# Design review of a minibinder against an HxlR family regulator

The starting design is a helical minibinder of 89 residues, modelled against a bacterial transcriptional regulator of the HxlR family.

Starting design: SVLDELRVYLRVANKLKNPGMQMVYLGLAQDSVDELFEAGADADEILRAIEDAIANARDDDTRALFIEARAYFYRAKRWYRRHGGRRRQ

Target: MNKNNRSHCPIVFALDIFGDKWSLLVLRDLIFKDKRFFKEFLESEERIATNILSDRLEQLEFAGLISKRSDETNRKRYIYSPTRKSLDLIPVILEIIKWSAKYDPKTETPADFLEQAALPGKKFEKQIRKKFQL

In silico complex, binder last:
């Protein structure tokens, strides 16, 4: 229940929401890889453990970054979707990708995408928002 | 150049396996088409870039996306000729 506010620094605010090892990967998969179901998130290359994924999805929902609804075609599972709040993170995630690609010679991001990341920033975000109708 | 950007978006879409991300790059390609018409670019060069993507599409689903881009090109060409290059809304 208690928020452990170490300071009112905006970086601390962000770290308390997505500063763990998994939350940004879940958002990546949801926003960029069309993953919608719990089982799909488990199949990530990074191989997140079931209990960790469950906790991360719950935390992200509580923070208002994702939503869930019952799947009409399979009532035993939820469909996860991003919110406007998590889509606002697209520019942040892109800057992380660009920074990492500069320093990691083994980066897996396609070179064509890296060349366009700075150019299509707002346009890219607009098209993703259109895809999610947000 | 914006024409070079259009070619890159179509090339990236042709390499992507994820349909949702292909749609995002289709949208970027369509925005480039609008920008090219606003700048007075040669319609034949725009069409040629899209036709090249159609010819090189890796599968039928991807080709259908590029055909959709061509349909958009013709709609934009008609609109911009009527409106003198004014931004579409």

On the binder's helix 2, Met21, Val24, Tyr25 and Leu28 gather around target Phe124, while Asp31 hydrogen-bonds to target Gln127 and Glu35 pairs with target Lys123. Helix 1 rests Val8 and Tyr9 against target Gln116, and Val12 against target Asp112. Between these helices, binder Asn18 meets the target's loop residues Lys33 and Asp34.

All structures and binding changes here are computational predictions, not experimental observations. Each round alters the incumbent, the best design so far.

## Round 1: V24H

Histidine in place of Val24 on helix 2 ranks worse. Valine sits against target Phe124, Gln127 and Ile128, whereas the variant cannot be placed reliably. A larger, polar ring probably fits this mostly hydrophobic patch poorly.

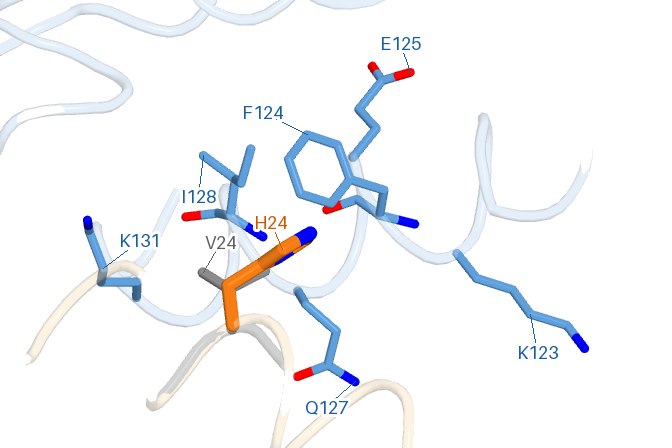
V24H laid onto the earlier pose, with the old side chain gray, the new one orange and target residues, including Phe124 and Ile128, blue. The close-ups each come from a single predicted structure, whose polar contacts are dashed; the text follows the consensus of the predictions, so the two can differ.

## Round 2: V24S

Serine at the same position is also predicted to weaken binding, and leaves the pose uncertain. Since both a small and a large polar residue fall short, valine's nonpolar surface against target Phe124 and Ile128 seems to matter.

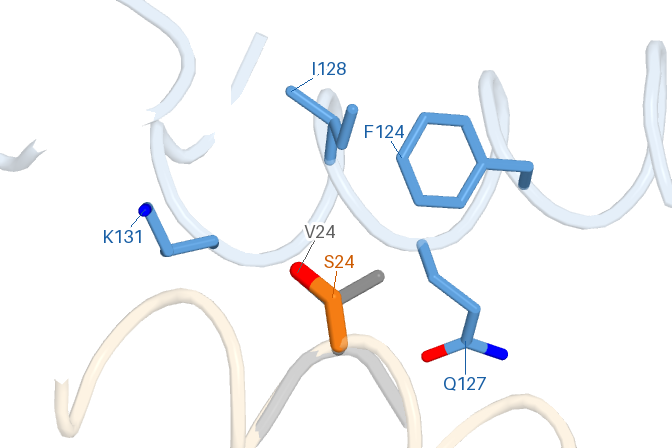
V24S superimposed on the earlier pose, beside target Phe124, Gln127 and Ile128.

## Round 3: V12Y

With tyrosine replacing Val12 on helix 1, the modelled interaction gets weaker. Valine touches target Asp112, but no dependable arrangement emerges for tyrosine. The ring may need more room than this site offers.

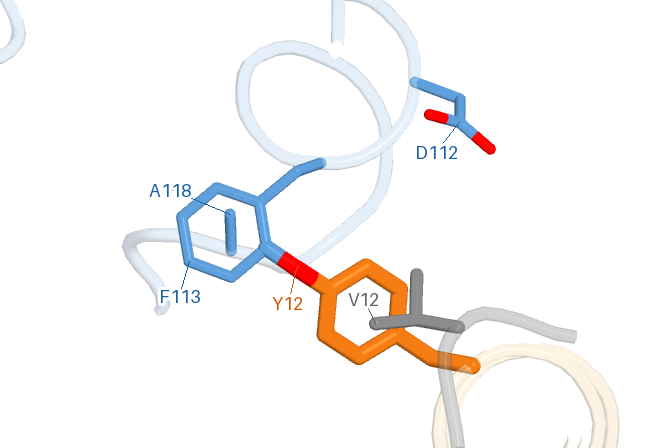
V12Y with target Asp112, Phe113 and Ala118.

## Round 4: M21R

Changing Met21 on helix 2 to arginine is predicted to impair binding. Methionine lies against target Phe32 and Phe124, and the variant has no settled placement. Burying a charge against these aromatic rings is a likely cost.

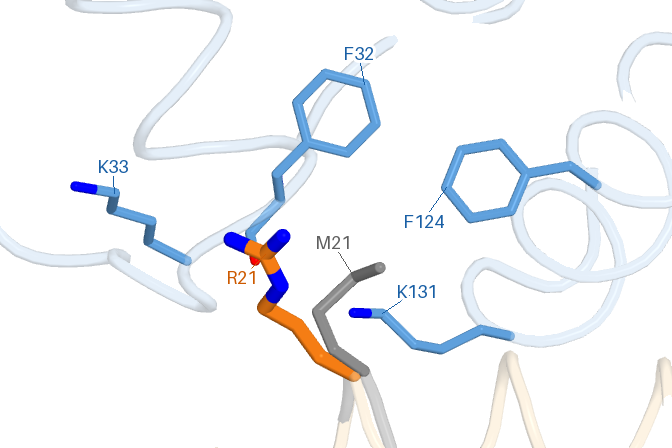
M21R overlaid on the earlier pose, near target Phe32 and Phe124.

## Round 5: Y9F

Phenylalanine for Tyr9 on helix 1 ranks about the same, so the starting design stays. The ring keeps target Gln116 and adds Leu119. Binder Tyr25 also reaches Gln116, but binder Asn18 loses its hydrogen bond to target Asp34. The hydroxyl appears dispensable here.

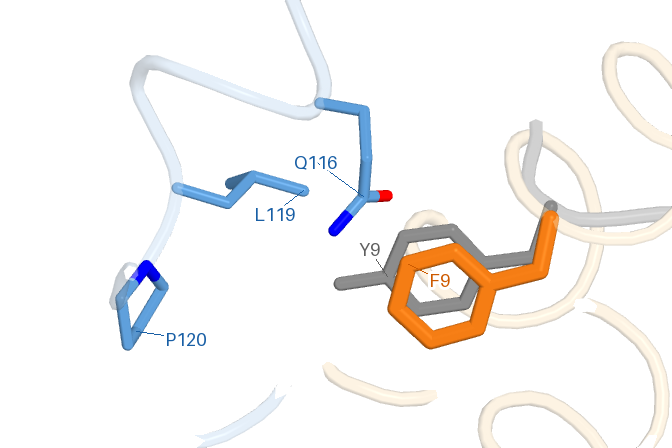
Y9F beside target Gln116, Leu119 and Pro120.

## Round 6: Y25H

Replacing Tyr25 on helix 2 with histidine ranks far better, and this variant becomes the incumbent. Tyrosine's packing against target Phe113 and Phe124 gives way to a hydrogen bond with target Gln116.

Helix 1 gains too: Val8 meets target Glu115, Tyr9 reaches target Leu119, and Arg11 forms a salt bridge with Glu115. The smaller, polar ring plausibly suits the glutamine's amide while letting the neighbouring helix settle closer.

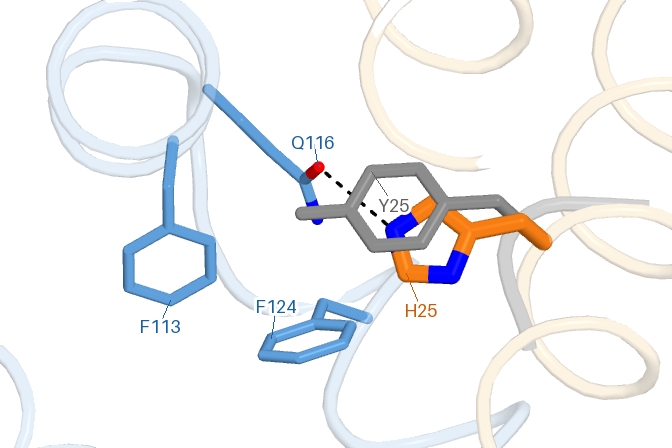
Y25H among target Phe113, Gln116 and Phe124.

## Round 7: E5F

Phenylalanine at Glu5 on helix 1 is predicted to weaken binding greatly. In the incumbent, glutamate leans on target Leu119 and forms a salt bridge with target Lys123. The ring keeps only Leu119, and binder Val12 parts from target Gln116. Losing the charge pair is the likely penalty.

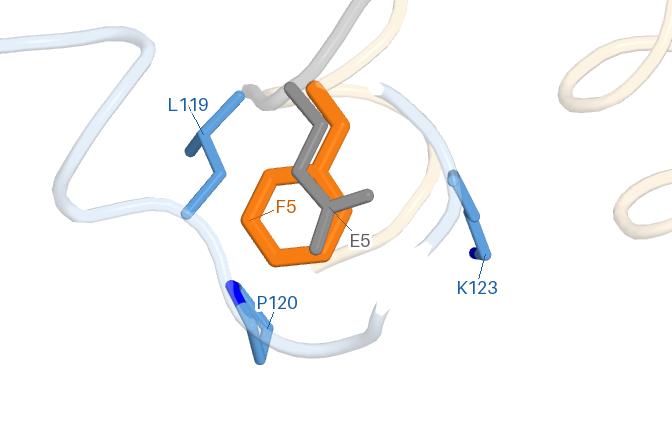
E5F with target Leu119, Pro120 and Lys123.

## Round 8: G84P

Proline for Gly84, in a loop near the binder's C terminus, ranks worse. Neither residue holds a lasting contact with the target, yet binder Val12 loses its packing and His25 its hydrogen bond with target Gln116. Proline's restricted backbone may act indirectly; local contacts offer no explanation.

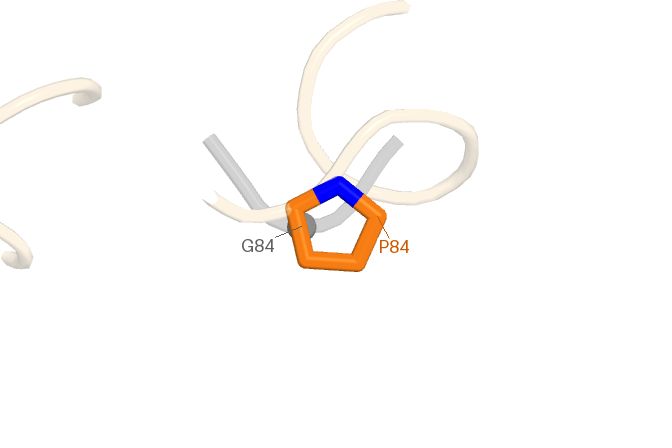
G84P, with no target residue near enough to draw.

## Round 9: R11N

The modelled interaction gets much weaker when Arg11 on helix 1 becomes asparagine. Arginine forms salt bridges with target Asp112 and Glu115, and without it the pose is doubtful. A short, neutral amide presumably lacks the reach and charge for this acidic patch.

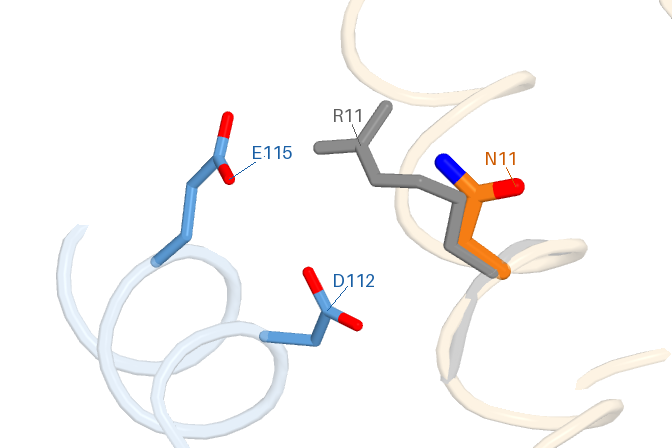
R11N laid onto the earlier pose, facing target Asp112 and Glu115.

## Round 10: E5I

Isoleucine at binder Glu5 is predicted to impair binding. Like phenylalanine, it retains target Leu119 but cannot pair with target Lys123. Differently shaped hydrophobic residues both fall short, which points again to the charge.

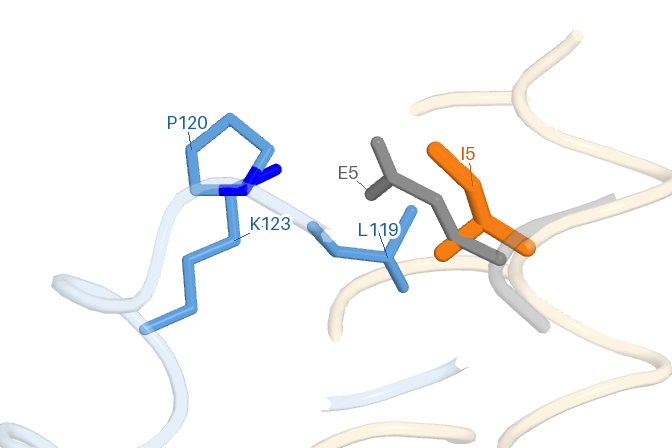
E5I near target Leu119, Pro120 and Lys123.

## Round 11: N18E

Glutamate in place of the binder's loop residue Asn18 is predicted to strengthen binding, and joins Y25H in the incumbent. Both residues rest against target Lys33 and Asp34, so the contacts do not explain the gain. Attraction to Lys33 is possible, although no salt bridge appears.

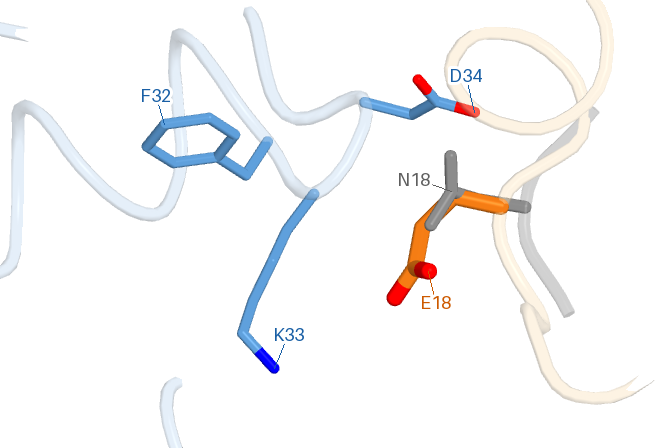
N18E alongside target Phe32, Lys33 and Asp34.

## Round 12: P19D

Aspartate for Pro19, at the start of helix 2, ranks far worse. Proline only grazes target Asp34, and the variant's position is unresolved. The new carboxylate may repel Asp34, or proline may be needed to shape the turn into the helix.

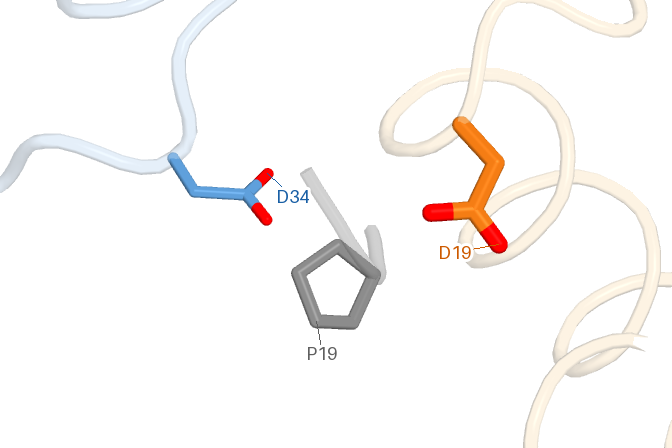
P19D superimposed on the earlier pose, next to target Asp34.

## Round 13: H25M

Turning binder His25 into methionine is predicted to impair binding severely. The hydrogen bond to target Gln116 is replaced by packing against Gln116 and Phe124. Binder Lys15 reaches target Asp112, and binder Glu18 trades its contact with target Asp34 for a salt bridge to Lys33. These gains apparently cannot offset the missing hydrogen bond.

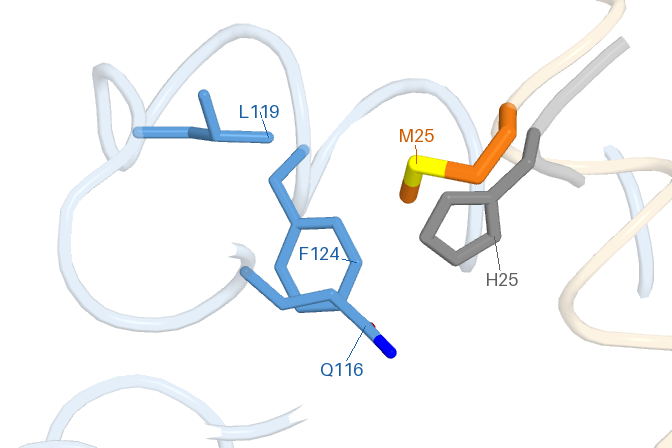
H25M with target Gln116, Leu119 and Phe124.

## Round 14: H25F

Phenylalanine at binder His25 also ranks far worse. It touches target Phe113, Gln116 and Phe124 but offers no hydrogen bond. Binder Leu16 and Met21 gain hydrophobic contacts, while Glu5 and Tyr9 leave target Leu119 and Val8 leaves target Glu115. Histidine's advantage over tyrosine, methionine and phenylalanine suggests that a well-placed polar atom matters more here than packing.

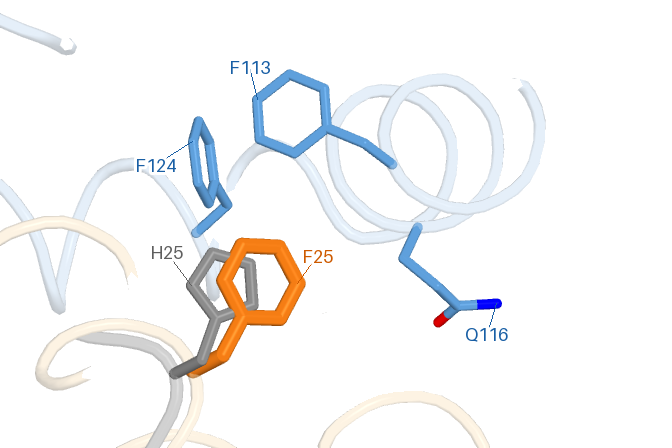
H25F among target Phe113, Gln116 and Phe124.

## Round 15: L28D

Aspartate at Leu28 on helix 2 makes the modelled interaction much weaker. Leucine covers target Lys123, Phe124 and Gln127, while the variant finds no convincing fit. Despite the nearby lysine, a short carboxylate is probably costly to bury beside Phe124.

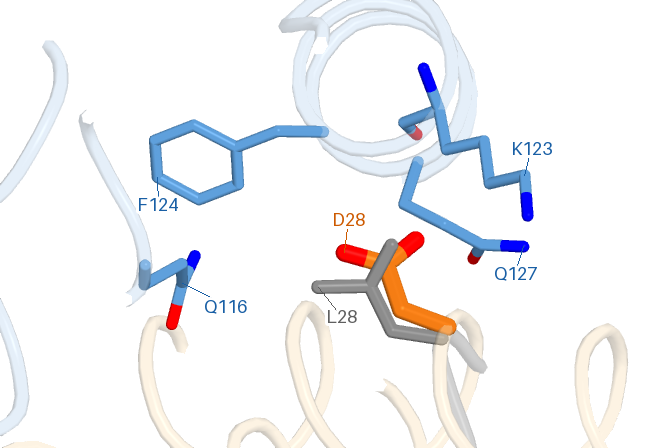
L28D overlaid on the earlier pose, by target Lys123, Phe124 and Gln127.

## Round 16: K77Y

Swapping Lys77 on helix 4 for tyrosine leaves predicted binding essentially unchanged, and the change is not kept. Neither side chain engages the target consistently, which fits a position outside the interface.

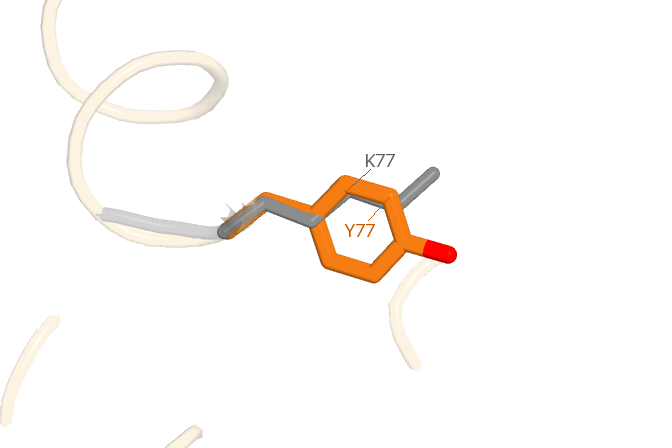
K77Y, with no target residue within drawing range.

## Round 17: V8Y

Tyrosine for Val8 on helix 1 is predicted to weaken binding sharply. Valine nestles against target Glu115 and Gln116; tyrosine instead lies on target Asp112 and hydrogen-bonds to it and Glu115. Although binder His25 and Leu28 gain packing, Glu5 and Tyr9 lose target Leu119, and Glu5 loses its salt bridge to target Lys123. The bulky ring seems to displace the start of helix 1.

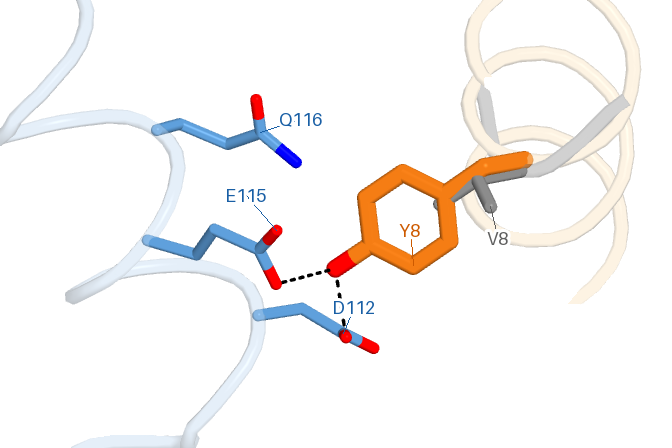
V8Y with the old binder laid onto the new pose, beside target Asp112, Glu115 and Gln116.

## Round 18: L28M

Methionine at binder Leu28 is predicted to improve binding and is carried forward. It touches the same target residues as leucine: Lys123, Phe124 and Gln127. Elsewhere, binder Val8 gains target Leu119, and binder Tyr9 and Asp31 gain Lys123, while Arg11 loses its packing against target Asp112. A flexible, unbranched chain may preserve the hydrophobic cover while letting its neighbours fit more closely.

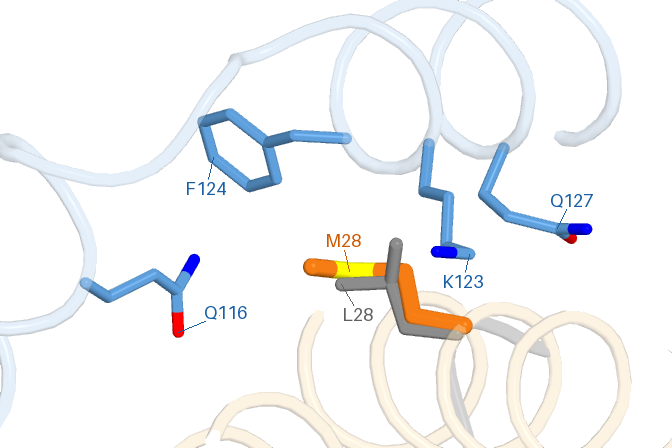
L28M with target Lys123, Phe124 and Gln127.

## Round 19: E18K

Reversing the charge of binder Glu18 with lysine ranks worse. Lysine keeps target Asp34 and forms a salt bridge with target Glu40, but leaves Lys33. Binder Met21 and Asp31 add contacts, while the backbone of Gly20 loses its hydrogen bond to Asp34. That loss, or repulsion from Lys33, may outweigh the gains.

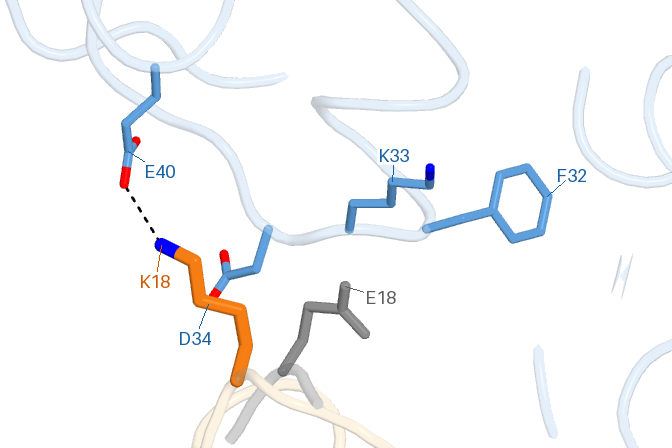
E18K near target Lys33, Asp34 and Glu40.

## The final design: Y25H, N18E and L28M

The best design overall carries Y25H, N18E and L28M. It ranks far better than the start, and its interface is predicted with confidence.

Final design: SVLDELRVYLRVANKLKEPGMQMVHLGMAQDSVDELFEAGADADEILRAIEDAIANARDDDTRALFIEARAYFYRAKRWYRRHGGRRRQ

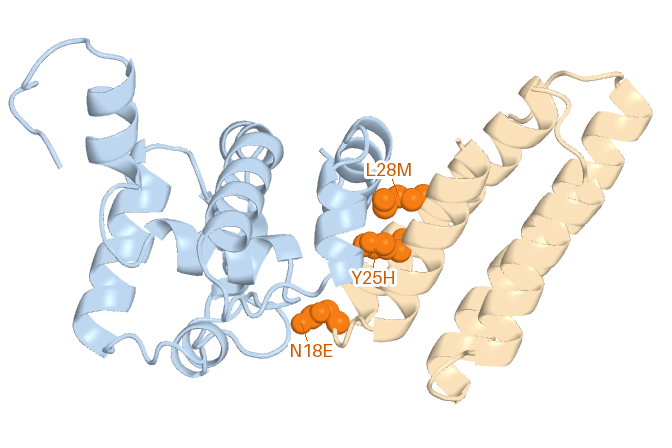
The whole final complex, with the target pale blue, the binder pale orange and the side chains changed by N18E, Y25H and L28M as orange spheres.

## What this target wants from a binder

The predictions favor a hydrophobic centre around target Phe124, supplied by binder Met21, Val24 and Met28. Beside it they favor histidine at position 25, hydrogen-bonded to target Gln116. On helix 1, compact valines at 8 and 12 are preferred to tyrosine, while position 9 tolerates either tyrosine or phenylalanine in the starting design.

Around that centre, the predictions favor complementary charges: binder Glu5 for target Lys123, and binder Arg11 for target Asp112 and Glu115. Glutamate is the best residue tried at binder position 18, beside target Lys33. Binder Lys15, Asp31 and Glu35 form further salt bridges, and the backbones of Gly20 and Gly27 hydrogen-bond to target Asp34 and Gln127 respectively, though no round changes these positions.

The changes to avoid, on these predictions, are polar or charged residues at binder positions 21, 24 and 28, bulky rings at 8 and 12, loss of charge at 5 and 11, and hydrophobic replacements for His25. Lysine at 18, aspartate at 19 and proline at 84 are also disfavored. A new contact is seldom expected to help when it costs an existing hydrogen bond or salt bridge.